Mutating a helical minibinder against an XRE family regulator

A tyrosine near one end of the site on this bacterial XRE family transcriptional regulator was met by both helices of a 74-residue minibinder. All structures and outcomes below come from computational prediction, and none was confirmed by experiment.

Target sequence: MATFGEFLRSERDKKGLNQSDFGQEVGVIMTDLSKIENGRKKFPYSNFQKLAVFLNKDIEKLKNLYVADILVEEAHKYNCSDSVFSVAESQSKYLRNKNVKQGELEL

Starting binder sequence: SELEEEEERLDREIRATASEIIIYLIQLEEVVQKGSGPEDRKKAREILAAIQEKMEKLKELLDKALAVSEEESS

That tyrosine was the target's Y45. From there the largely helical site ran past target I70, L71 and Y78 to F85 and L95. Each variant was built on the best design so far, called the reference, and mutations always refer to the binder.

1. Carrying D11P/I22V/I23Q/K59M, the binder was predicted to interact far more weakly than the reference. Proline gave up the hydrogen bond from binder D11 to target Y45 and may have distorted helix 1, while the shorter V22 no longer reached target F85. Binder Q23 gained a hydrogen bond to target Y78 and binder M59 met target K63, but these evidently did not compensate.

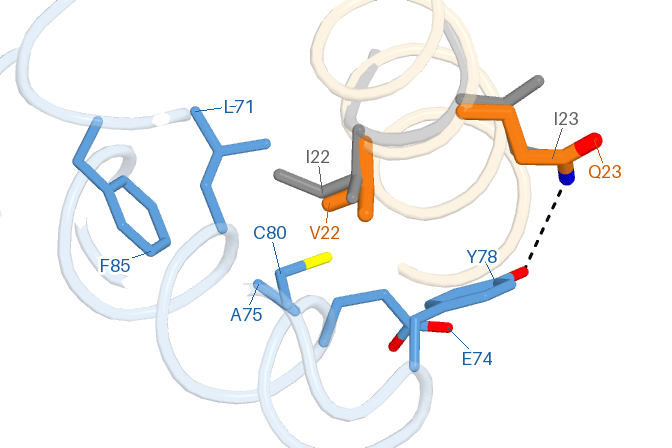
I22V and I23Q near target L71, Y78 and F85, with old side chains in gray, new ones in orange and target residues in blue. Dashes in these pictures mark polar contacts in a single prediction; only those that persist from model to model count as bonds in the text.

2. For D11E, predicted affinity declined from the reference. Glutamate kept both the charge and the hydrogen bond to target Y45, so the contacts did not explain the loss. A longer, more flexible side chain may pay more to hold the same bond.

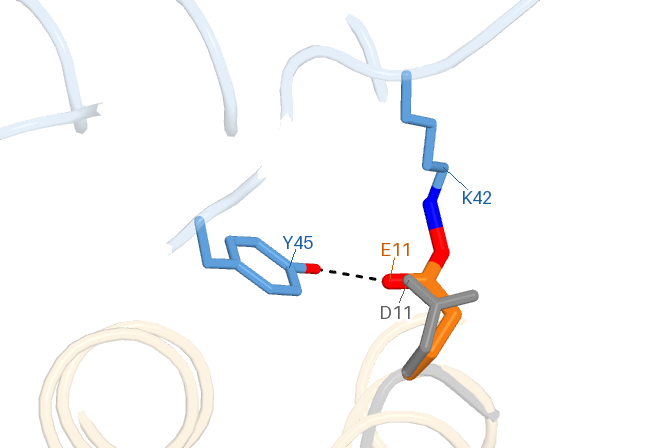
D11E with target K42 and Y45.

3. In the S19N/E70D variant, modelled recognition of the target was poorer. Binder S19 had hydrogen-bonded to target E74; asparagine bonded to target Y78 instead, and binder A18 lost its contact with that glutamate. In helix 2, D70 gave up only a marginal contact with target Q49, so I suspect the rearrangement in helix 1.

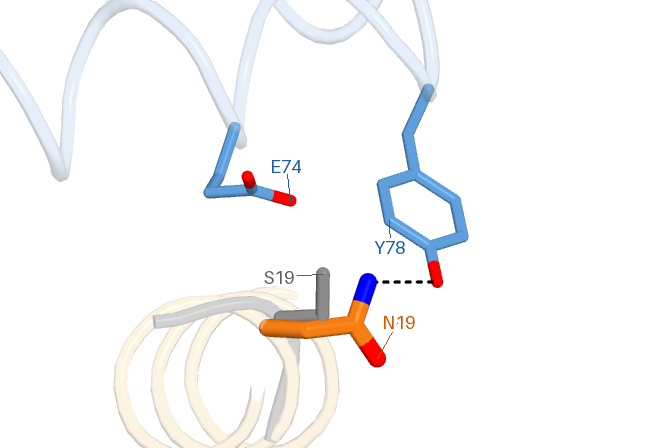
S19N with target E74 and Y78.

4. Swapped into the reference, E29I/V32I severely impaired predicted binding. Isoleucine at binder position 29 lay against target V84 and V87 but could not replace the hydrogen bond to target S83. Binder I32 kept target Q91 and lost V87, and farther along helix 1, I22 lost target L71. The extra hydrophobic bulk may have unseated the helix.

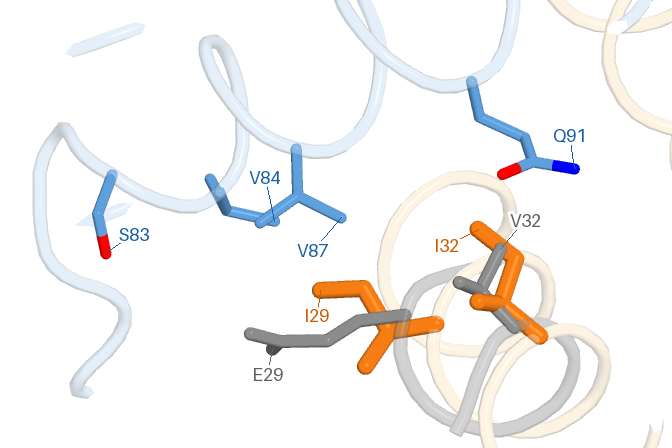
E29I and V32I with target S83, V84, V87 and Q91.

5. R15E/E29D/M55Q/L66V was predicted to strongly disfavor complex formation, and the binder could not be placed reliably. Binder R15 had formed a salt bridge with target E73, which glutamate would be expected to repel. The other mutations shortened the partner of target S83, put a polar group by target L71 and trimmed the side chain against target Y45 and F48. Any could have contributed.

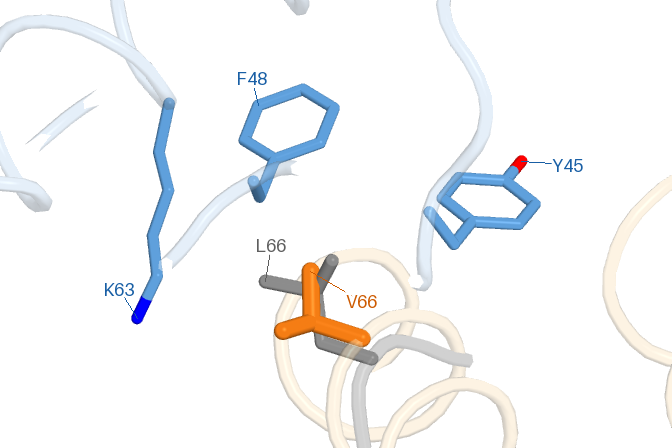
L66V, superposed on the reference pose, with target Y45, F48 and K63.

6. Following I23L, the complex showed essentially unchanged predicted binding. Leucine rested against target Y78 as isoleucine had, suggesting that this ring accepts either aliphatic shape. The starting design remained the reference.

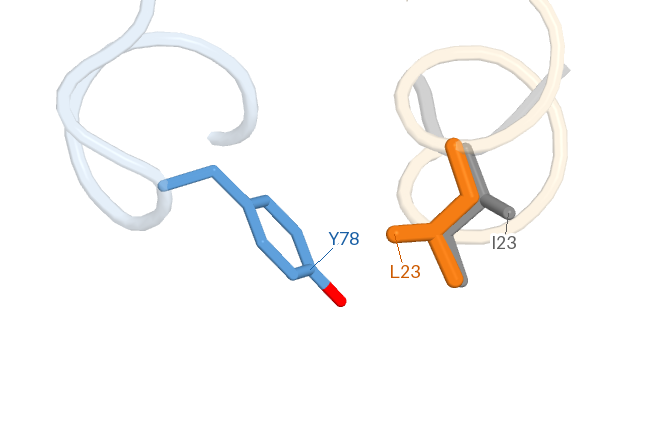
I23L with target Y78.

7. With L25I, the computed interaction was far weaker than that of the reference. Binder L25 had touched target V84 and F85, whereas isoleucine reached only V84. Binder E29 and V32 also lost target V87, and binder R41 lost target Y94. Branching next to the backbone probably put bulk where this part of the site needed reach.

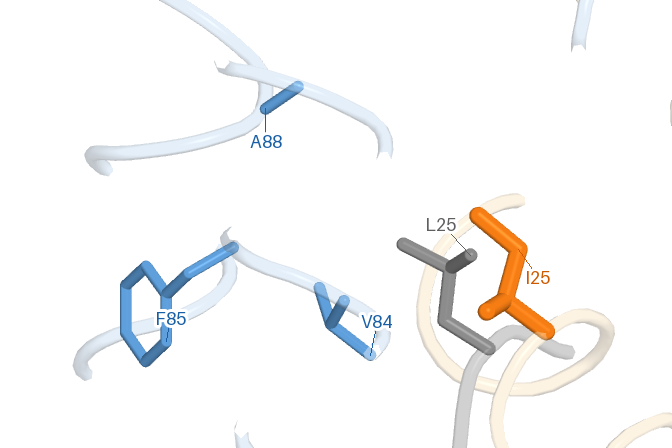
L25I with target V84, F85 and A88.

8. For R15Y/L58I, predicted affinity improved, and the variant became the reference. Binder R15 had paired with target E73 but sat close to the like-charged target K42. Tyrosine removed that proximity, hydrogen-bonded to E73 and laid its ring against target I70, E73 and E74. In helix 2, I58 kept target V67 but lost L71. The tyrosine seemed the likelier source of the gain, although it was not tested alone.

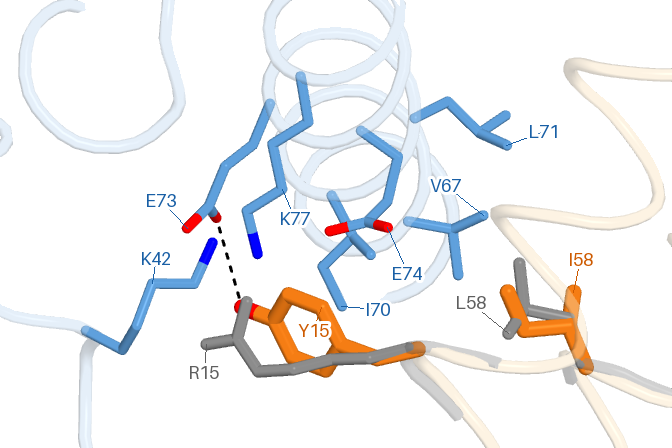
R15Y and L58I with target K42, V67, I70, L71, E73 and E74.

9. In the E7D/I22Q/L66A/E70R variant, predicted recognition was far poorer, with no trustworthy model of the complex. Binder I22 had nestled among target L71, E74, A75, Y78 and F85, a mostly nonpolar setting ill suited to an amide. Binder E7 and L66, both in contact with target Y45, were shortened as well, so the cause could not be isolated.

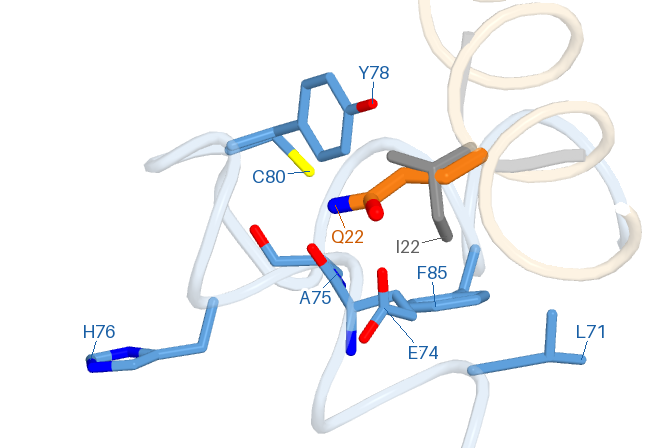
I22Q, superposed on the reference pose, with target L71, A75, Y78 and F85.

10. Introduced into the reference, I14W/L25V/E29A/R45V sharply impaired predicted binding and left the binding mode uncertain. Valine at binder position 25 repeated the branching of variant 7 with less reach, and alanine at 29 could not bond to target S83. Tryptophan added bulk near target Y45 and I70, while binder position 45 lost the long side chain that had met target L95.

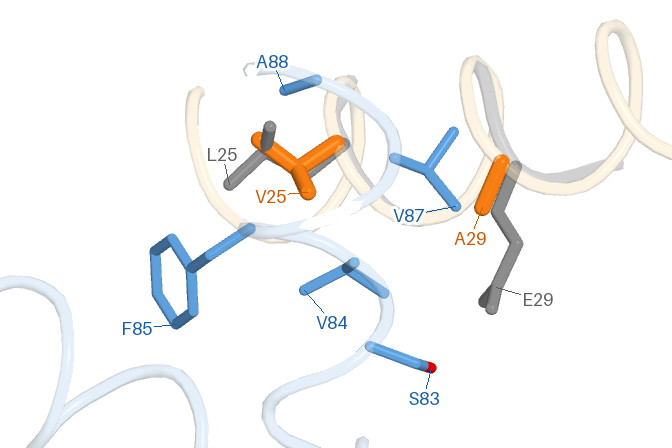
E29A and L25V, superposed on the reference pose, with target S83, V84, F85 and V87.

11. L66K/S69A was expected to disfavor the complex heavily, and no dependable pose emerged. Binder L66 had sat against target Y45, F48 and K63, so lysine would bring a positive charge beside aromatic rings and another lysine. Alanine also removed the hydroxyl of binder S69, a residue that had hydrogen-bonded to the target backbone. This variant could not separate the two effects.

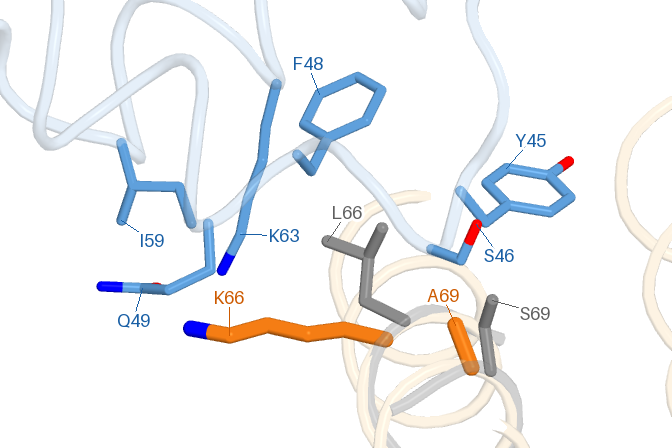
L66K and S69A, superposed on the reference pose, with target Y45, S46, F48 and K63.

12. Following K59Y, the complex showed improved predicted binding, and this became the reference. Binder K59 had offered a hydrogen bond to target N64. Tyrosine kept that bond and added packing against target K63, N64 and V67. The gain belonged to this mutation, probably because the ring covered more surface while retaining a polar partner for the asparagine.

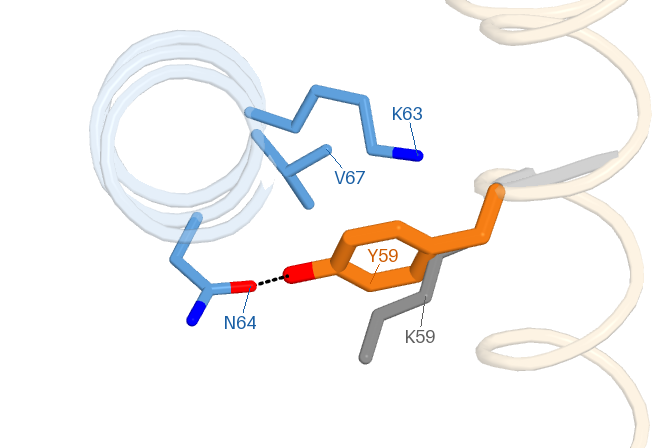
K59Y with target K63, N64 and V67.

13. Carrying D11A/E70A, the binder formed a weaker modelled interaction than the reference. Binder D11 had both hydrogen-bonded to target Y45 and leaned against it, whereas alanine only grazed it. Binder E70 had little contact to lose. Together with variant 2, this suggested that aspartate had a suitable length and polarity for the tyrosine.

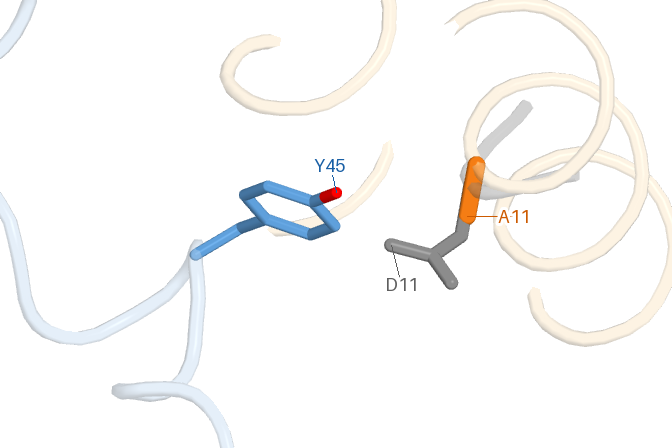
D11A with target Y45.

14. For Y15R/E29K/L62T/L66N, predicted affinity fell steeply. Binder R15 formed salt bridges with target E73 and E74, but lost the packing on I70 and lay near the positive target K42 and K77. Binder N66 exchanged packing against target Y45, F48 and K63 for a hydrogen bond to the Y45 backbone. Binder K29 and T62 kept their predecessors' contacts. New polar bonds apparently did not make up for lost packing.

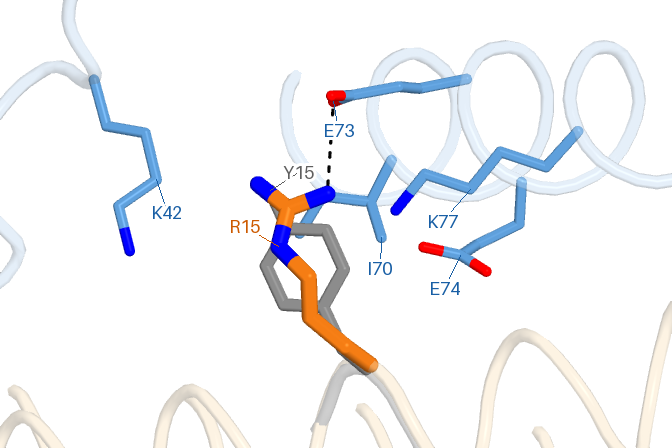
Y15R with target K42, I70, E73, E74 and K77.

15. In the D11E/I14A/L28V/L66Y variant, computed recognition was much poorer, and the binder's position was poorly defined. D11E had already been unfavorable alone. Binder positions 14 and 28 were trimmed near target Y45 and A88, respectively, and tyrosine at binder position 66 may have been too large for the space by target F48.

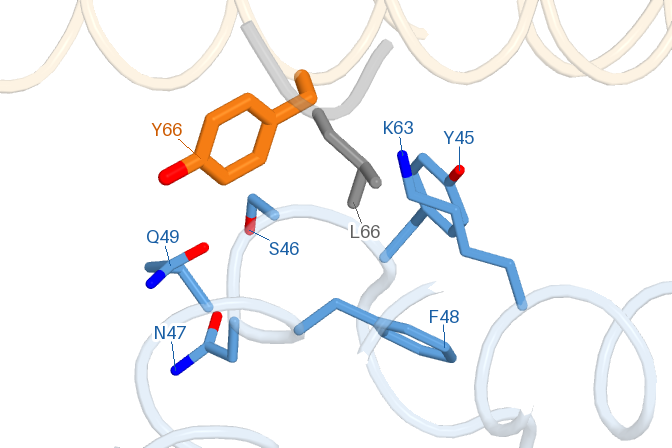
L66Y with target Y45, F48 and K63.

16. Swapped into the reference, L25M/Q52E/L66I/S69A boosted predicted binding, and all four were carried forward. The flexible binder M25 kept target V84 and F85 and also reached A88. Binder Q52 had lacked a stable partner in the reference, whereas E52 formed a salt bridge with target R96. Binder I66 preserved the leucine's contacts, and binder A69 stayed against target Y45 and S46 without the backbone hydrogen bonds. No single mutation could be credited, but the tolerance of S69A pointed to L66K as the problem in variant 11.

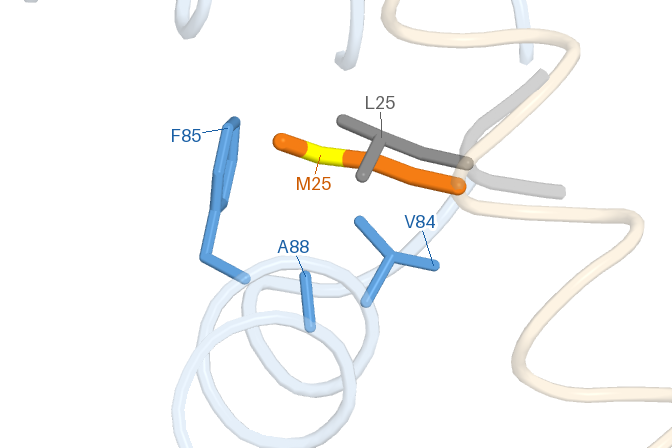
L25M with target V84, F85 and A88.

17. L28K/E52R/D63E/A69I was predicted to disfavor binding strongly, and gave no credible arrangement of the complex. Lysine put a charge where binder L28 had met target V87, A88 and Q91, and arginine replaced the acidic partner of target R96 with a like charge. D63E lengthened the salt-bridge partner of target K63, and A69I may have crowded target Y45 and S46.

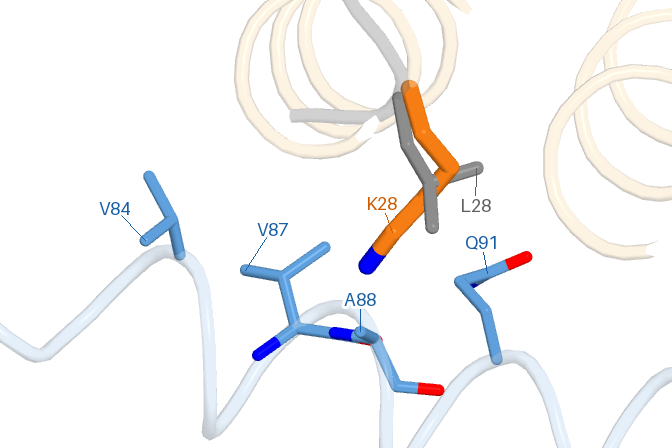
L28K, superposed on the reference pose, with target V87, A88 and Q91.

The best design overall was variant 16, which carried R15Y/L25M/Q52E/L58I/K59Y/L66I/S69A. It was predicted to bind far better than the starting design, with a confidently modelled interface.

Final binder sequence: SELEEEEERLDREIYATASEIIIYMIQLEEVVQKGSGPEDRKKAREILAAIEEKMEKIYELLDKAIAVAEEESS

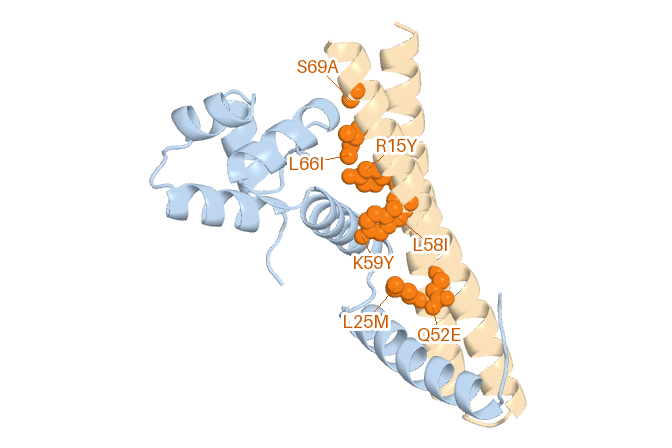
The final complex, with the target in pale blue, the binder in pale orange and side chains that differ from the start as orange spheres.

For this target, the predictions favored a nonpolar core on the binder: isoleucine at 22 among target L71, Y78 and F85, methionine or leucine at 25 reaching target F85, and leucine at 28 by target A88. Around target Y45, they favored aspartate at binder position 11, leucine at 62, leucine or isoleucine at 66 and a small residue at 69. Tyrosines at binder positions 15 and 59 combined packing with hydrogen bonds to target E73 and N64. The best model also paired binder S19, E29, E52 and D63 with target E74, S83, R96 and K63, respectively.

The predictions argued most directly against isoleucine at binder position 25 and glutamate at 11. Less certainly, because these mutations came in groups, they disfavored a shorter or polar side chain at 22, loss of the hydrogen bond at 29, positive charge at 28 or 52, and small, polar or aromatic residues at 66.